# Fitting a minibinder to a response regulatory domain

The binder covers a largely hydrophobic surface of helices and strands on its target, a response regulatory domain-containing protein from Paenibacillaceae. One strand offers a backbone edge for hydrogen bonding, with arginines nearby.

Target sequence, possibly one domain of the protein: MGEARMYRMLIVDDEAIITDGLYEVFENLQHLELDLYKAYSGPEALQLCHRMRPDIVLSDIRMPEMDGLQLLERIRAMWPKCRVIFFDGT

Starting 90-residue binder: MELIELIYQIIFVVILFAKYLKSKNSKKDFKKFIKYVQELQKSKSEEEKDKILKNFKNFKVYIDNDDGELDEVKEFEKLEKIIKLREKRQ

The two are predicted to dock like this:
Amino acid sequence: MGEARMYRMLIVDDEAIITDGLYEVFENLQHLELDLYKAYSGPEALQLCHRMRPDIVLSDIRMPEMDGLQLLERIRAMWPKCRVIFFDGT
Amino acid sequence: MELIELIYQIIFVVILFAKYLKSKNSKKDFKKFIKYVQELQKSKSEEEKDKILKNFKNFKVYIDNDDGELDEVKEFEKLEKIIKLREKRQ
């Protein structure tokens, strides 16, 4: 298997317990073949999108400064093939 | 792994993680939770995974759509339609 393609996933949440926890869970699910990155804000997430072009963004919808809809608008404008998944809990 | 299946597995893990965080069990153990997720993904039928997902109602997951808005994932059949529509537009 010469070129196994790993999807790049960026995990975004301003609460580090959630961000770091999800990162660790997915890091231990190697069969998903994900190349993992994390950011703790919308602006940081956009900076990373410019540098490494994720295939998947997994983000909290409720964040200070830049909420999920604002982040989605920026990603769709610049990286239209990127898939964006949001979560919202109580 | 196909993109659709990968996205389903990502959402499944996020829901399990949310359930873990909301657990009021003071003895909960994150390393044991990770092992549980690993075993569940390898050994459980899709029907059993769907049952776990449908029973957790205090957490919502959304995926982007073509209108710049978010569609709530209530059923994984609808997720497949959304993903396939995005692929055809490319």

Binder helix 1 lies across target Tyr7, Phe26, Ile56 and Ile85, while helix 2 covers target Val25 and Leu29. Binder strand 1 pairs with the target backbone from Val84 to Asp88. Every structure here is a prediction, and every binding outcome is inferred from those structures without measurement. Each round mutates the parent sequence, the best binder so far, and is compared with it.

## The rim and the helical face

Round 1 makes D66E, and predicted affinity is about the same. Binder Asp66, in a loop, only grazes target Arg76, and the longer glutamate finds no lasting partner, so there is apparently little to lose. The starting design remains the parent sequence.

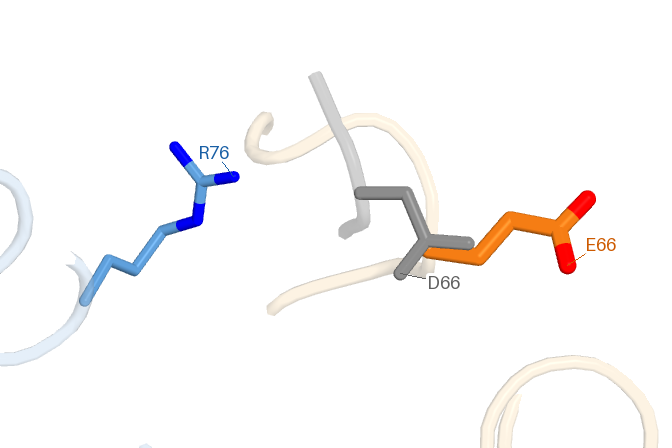
D66E near target Arg76, with the old side chain gray, the new one orange and the target blue. In every panel, a dashed line is a polar contact in that particular model; some don't hold up in repeat predictions, and the text doesn't count them.

With L6V in round 2, predicted affinity is essentially unchanged. Leu6 in binder helix 1 touches target Tyr7, Leu32, Leu34 and Ile56, whereas the shorter valine reaches only Tyr7. New contacts, including binder Ile10 against target Leu58, may compensate. The mutation is not kept.

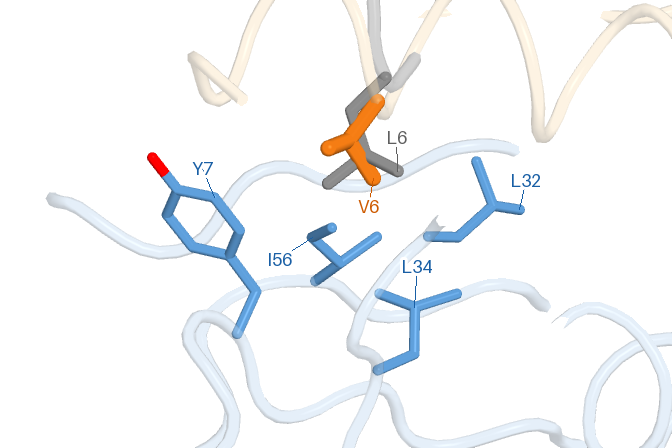
L6V among target Tyr7, Leu32, Leu34 and Ile56.

Round 3 combines V13M/Q38S/N58L and gives much lower predicted affinity. Binder Met13 retains valine's contacts with target Phe26 and Leu29, and loop position 58 had little contact to begin with. In helix 2, however, Ser38 loses glutamine's hydrogen bond to the target Asn28 backbone and scarcely reaches target Leu29. That shortening is a plausible cause, though it is not tested alone.

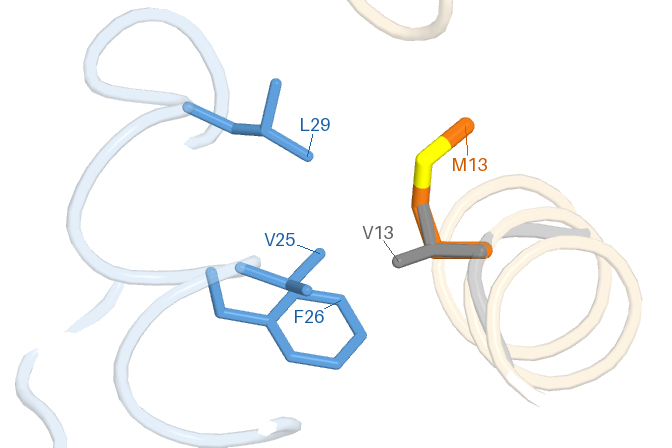
V13M beside target Val25, Phe26 and Leu29.

After Q9E/F17M/R86Y in round 4, predicted affinity is far lower. The ring of binder Phe17 spans target Ile18, Gly21, Leu22 and Val25, while methionine covers only Gly21 and Leu22. Binder Glu9 and Tyr86 still meet target Leu32 and Arg83, respectively. Losing the broad aromatic surface may matter, but so may the two changes in charge.

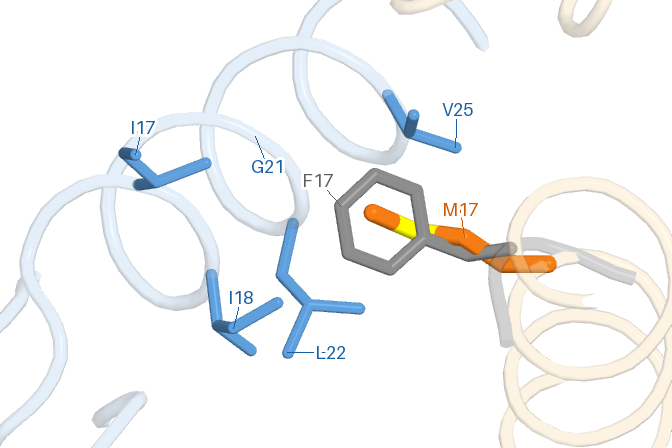
F17M against target Ile17, Ile18, Gly21, Leu22 and Val25.

## The strand edge and its neighbouring arginines

E87D, in round 5, leaves predicted affinity roughly level. Glu87 in binder helix 4 only brushes target Arg83, and aspartate keeps the charge while withdrawing from that marginal contact. The parent sequence stays as it is.

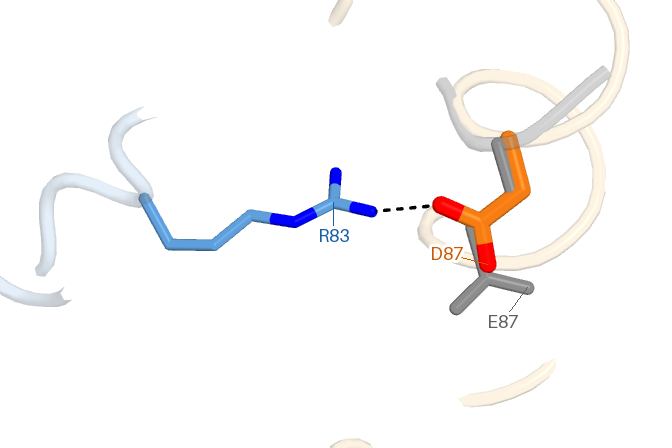
E87D near target Arg83.

Round 6 introduces D67N, and predicted affinity is higher. Binder Asp67, in a loop, is only just within reach of target Arg76, and the neutral asparagine has no persistent target contact. The contacts therefore do not explain the gain. D67N enters the parent sequence.

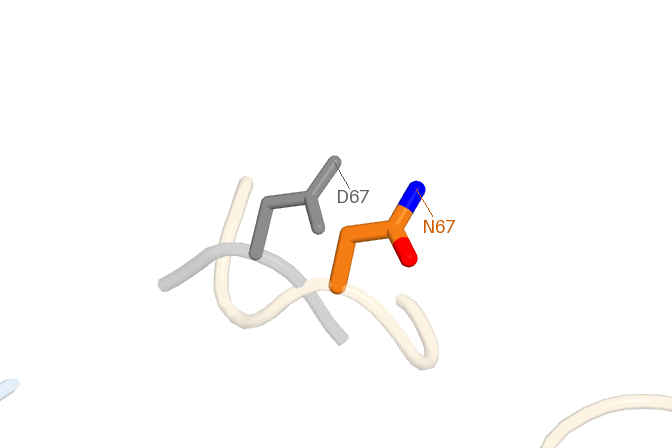
D67N, with no target residue close enough to draw.

For A18L in round 7, predicted affinity is lower. Ala18 in binder helix 1 has no stable partner, whereas leucine reaches target Phe87. Meanwhile binder Phe59 loses its contacts with target Phe87 and Asp88, suggesting that the added bulk displaces a useful neighbour.

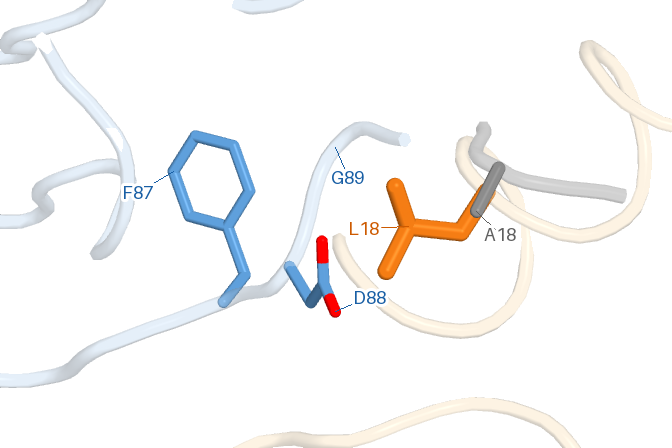
A18L beside target Phe87, Asp88 and Gly89.

Round 8 tries I7V/Y62D/D64S, with much lower predicted affinity. Binder Val7 keeps target Ile85 but gives up Arg83. In strand 1, position 62 loses its backbone hydrogen bond to target Phe86, and position 64 loses both its salt bridge to target Arg76 and its hydrogen bonds to target Val84. The strand appears to come unpaired. Side chains can influence backbone bonding, and aspartate is a poorer strand former than tyrosine, but no single mutation is isolated here.

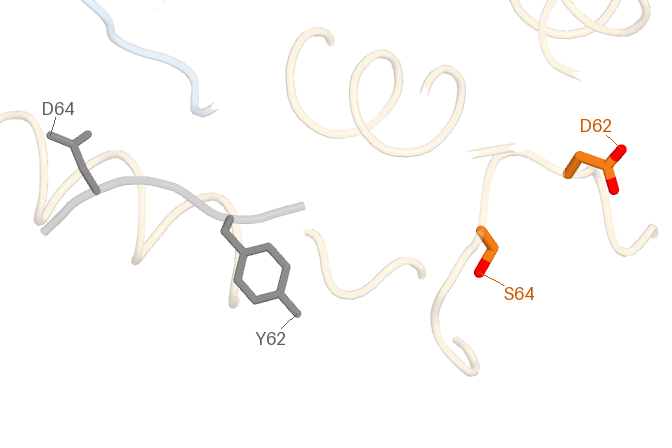
Y62D/D64S, with the old binder laid onto the new pose and no target residue close enough to draw.

## Helix 1 and the hydrophobic patch

Under I10Y/V13E/Y62V in round 9, predicted affinity is far lower. In the parent sequence, Ile10 nestles among target Met9, Phe26, Leu34, Ile56 and Leu58, Val13 meets target Phe26 and Leu29, and Tyr62 pairs with target Phe86. The variant cannot be placed reliably, so its contacts are unknown. A bulky tyrosine and a charged glutamate plausibly suit this nonpolar patch poorly.

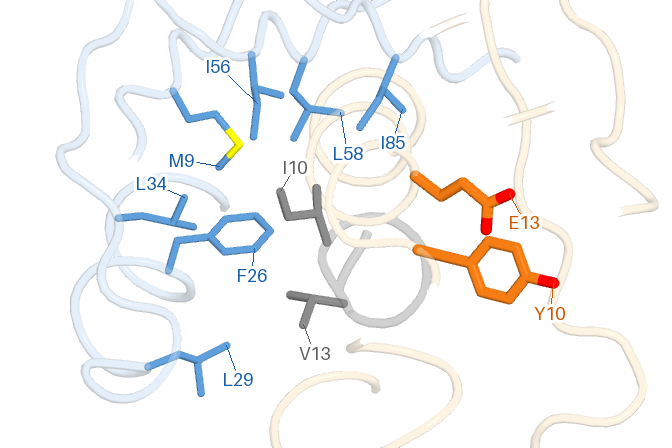
I10Y/V13E laid onto the earlier design's pose, near target Met9, Phe26, Leu29, Ile56 and Leu58.

Round 10 brings L3F/L6K/F30W and lower predicted affinity. Binder Phe3 extends beyond target Tyr7 to Ile56 and Arg83, and binder Trp30 keeps the old packing while adding a hydrogen bond to target Glu24. Binder Lys6 trades packing against target Leu32 and Leu34 for a hydrogen bond to the Leu32 backbone. Valine sheds that packing harmlessly in round 2, so lysine's charge or the larger rings seem likelier causes.

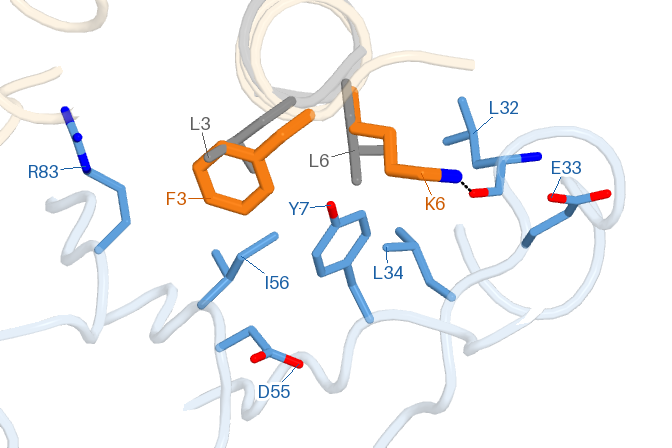
L3F/L6K near target Tyr7, Leu32, Leu34, Ile56 and Arg83.

## Around target Arg76 and Arg83

R86F stands alone in round 11, and predicted affinity comes out lower. Arg86 in binder helix 4 sits near the positive charges of target Arg76 and Arg83, yet it rests against Arg83 and hydrogen bonds to the target Pro80 backbone. Phenylalanine holds none of these contacts. The arginine's interactions apparently outweigh any repulsion.

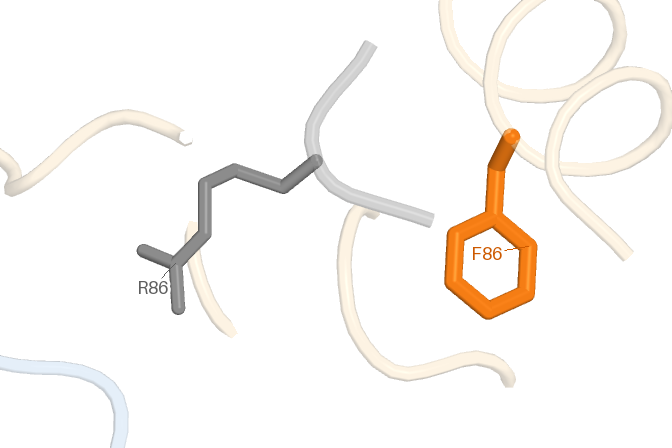
R86F, with the old binder laid onto the new pose and no target residue near enough to show.

In round 12, K22N/V37K/D64L yields much lower predicted affinity. Binder position 22 loses only faint contacts, while Lys37 hardly reaches target Leu29, which valine covers. Binder Leu64 touches target Leu72 and Arg76 but lacks aspartate's salt bridge and its hydrogen bonds to target Val84. The losses at either 37 or 64 could account for the drop.

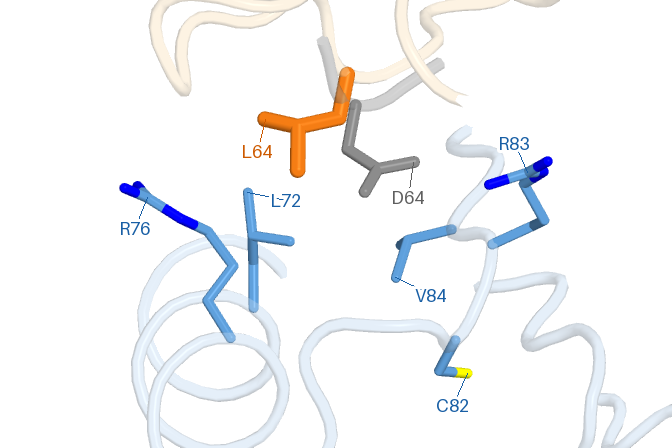
D64L among target Leu72, Arg76, Cys82, Arg83 and Val84.

Round 13 applies L3I/I7L/D66G, giving higher predicted affinity. Binder Ile3 still meets target Tyr7, and Leu7 shifts from target Ile85 to Ile56 while keeping Arg83. Binder Ile11 now covers target Ile85, and binder Arg86 gains a hydrogen bond to the target Cys82 backbone. Gly66 drops a faint contact with target Arg76 and may let the loop relax. Better helix packing is also possible, and the effects cannot be separated. All three mutations join the parent sequence.

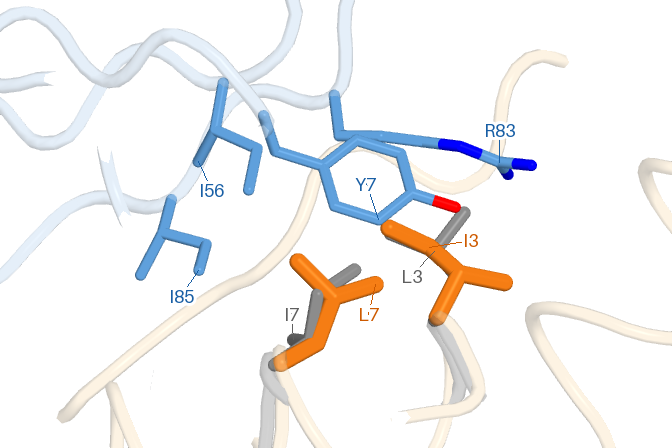
L3I/I7L beside target Tyr7, Ile56, Arg83 and Ile85.

## The flanks: helix 2 and strand 1

With I34E in round 14, predicted affinity is much lower. Binder Ile34 lies against target Glu24, Val25 and Asn28. Glutamate hydrogen bonds to Asn28, but leaves Val25 and brings a negative charge close to Glu24. Repulsion and lost nonpolar contact probably cost more than the new bond returns.

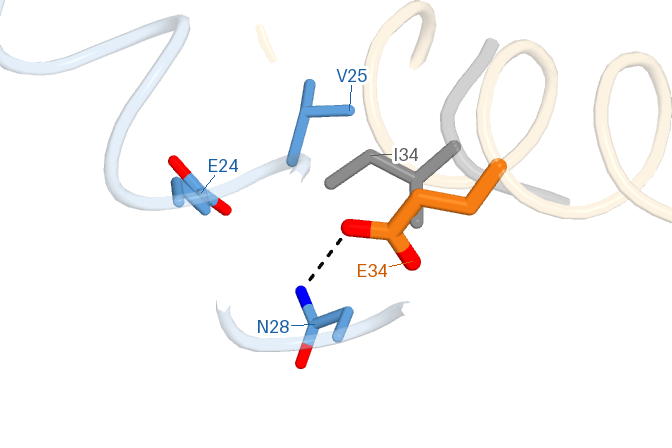
I34E against target Glu24, Val25 and Asn28.

Round 15 tests D64E, and predicted affinity holds about steady. Like aspartate, binder Glu64 forms the salt bridge with target Arg76, pairs with the target Val84 backbone and touches target Leu72. Serine and leucine preserve neither polar interaction, which suggests that charge matters more here than length. The parent sequence retains Asp64.

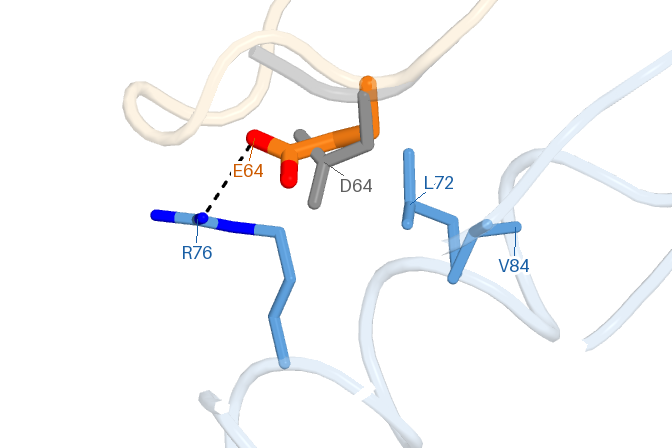
D64E with target Leu72, Arg76 and Val84.

## Target Ile85 and the wider interface

I11L/I34L/R86E, in round 16, makes predicted affinity far lower. Binder Leu11 still touches target Ile85, and binder Leu34 keeps target Val25 and Asn28 but loses Glu24. Binder Glu86, despite its complementary charge, only skims target Arg83 and cannot donate arginine's hydrogen bonds to the backbone of target Pro80 and Cys82. Any of the three mutations may contribute.

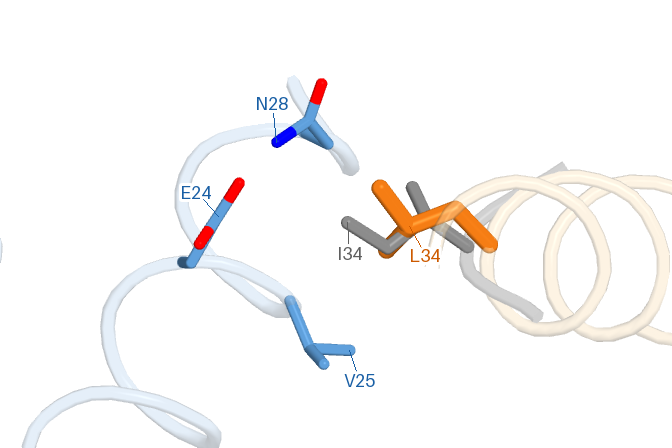
I34L beside target Glu24, Val25 and Asn28.

Round 17 combines I11V/V37S/E87F, and predicted affinity is much lower. Binder Val11 stays on target Ile85, but the small, polar Ser37 lets go of target Leu29. Phenylalanine at binder position 87 removes the salt bridge that glutamate makes with target Arg83 in this parent sequence. The combination leaves each mutation's share unclear.

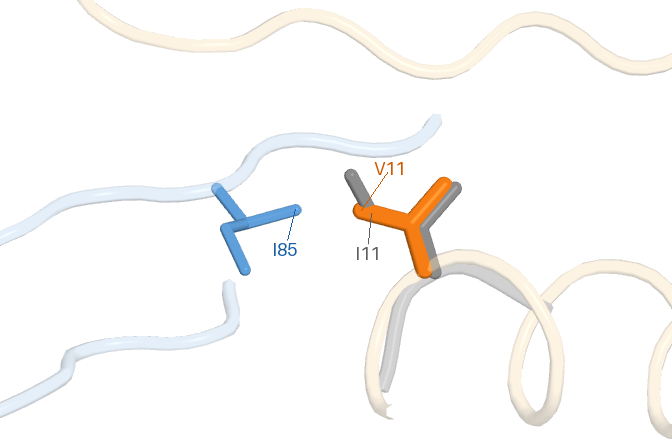
I11V next to target Ile85.

In round 18, I11V alone gives much lower predicted affinity. Both side chains touch target Ile85, so the local contact does not explain the drop. Farther away, binder Met1 loses target Leu32, binder Ile34 loses target Val25, and binder Gln41 loses its hydrogen bond to target His31, perhaps because the binder settles differently. This mutation could by itself account for round 17.

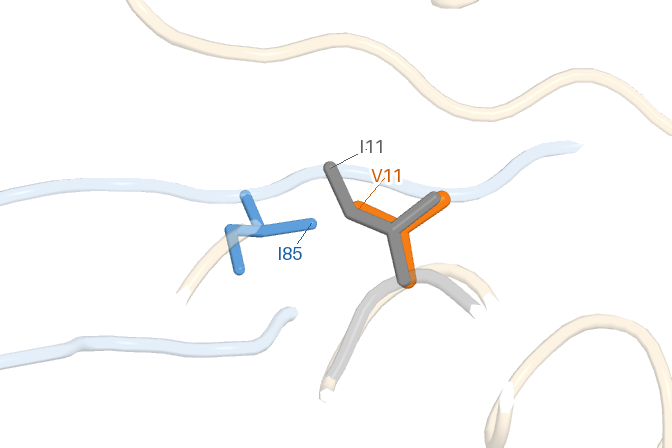
I11V as a single mutation, beside target Ile85.

## The whole interface

The best design comes from round 13 and carries L3I/I7L/D66G/D67N. Its predicted affinity is much higher than that of the starting binder, and its interface is modelled with confidence.

Final sequence: MEIIELLYQIIFVVILFAKYLKSKNSKKDFKKFIKYVQELQKSKSEEEKDKILKNFKNFKVYIDNGNGELDEVKEFEKLEKIIKLREKRQ

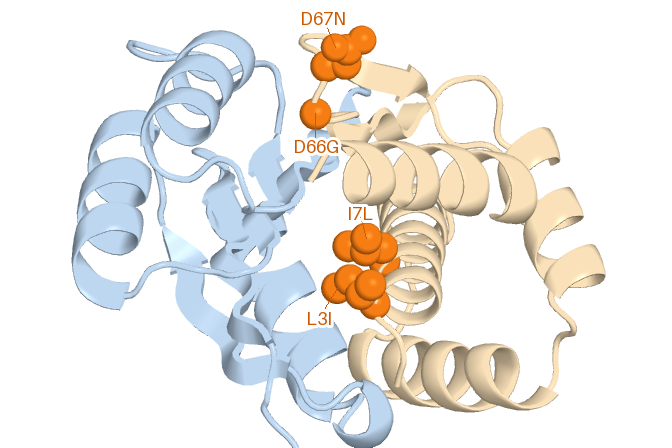
The final complex, with the target pale blue, the binder pale orange and side chains that differ from the start as orange spheres.

The predictions favor a closely fitted hydrophobic face, with binder Ile10, Ile11, Val13, Val14 and Phe17 on helix 1 and Phe30, Ile34 and Val37 on helix 2. Single mutations support isoleucine at 11 and 34 most directly, whereas position 6 tolerates valine. Beside this face, they favor a paired strand through binder Lys60, Tyr62 and position 64, where either acidic side chain can meet target Arg76. Arginine suits binder position 86, probably by donating hydrogen bonds to the target backbone. In the binder loop, asparagine is preferred to aspartate at 67, while Ile3, Leu7 and Gly66 are supported only as a set.

The predictions disfavor shortening binder Ile11 to valine, enlarging Ala18 to leucine, replacing Arg86 with phenylalanine and placing a negative charge at 34, next to target Glu24. Less directly, the combined mutations argue against putting charges into the hydrophobic face or disturbing the strand pairing.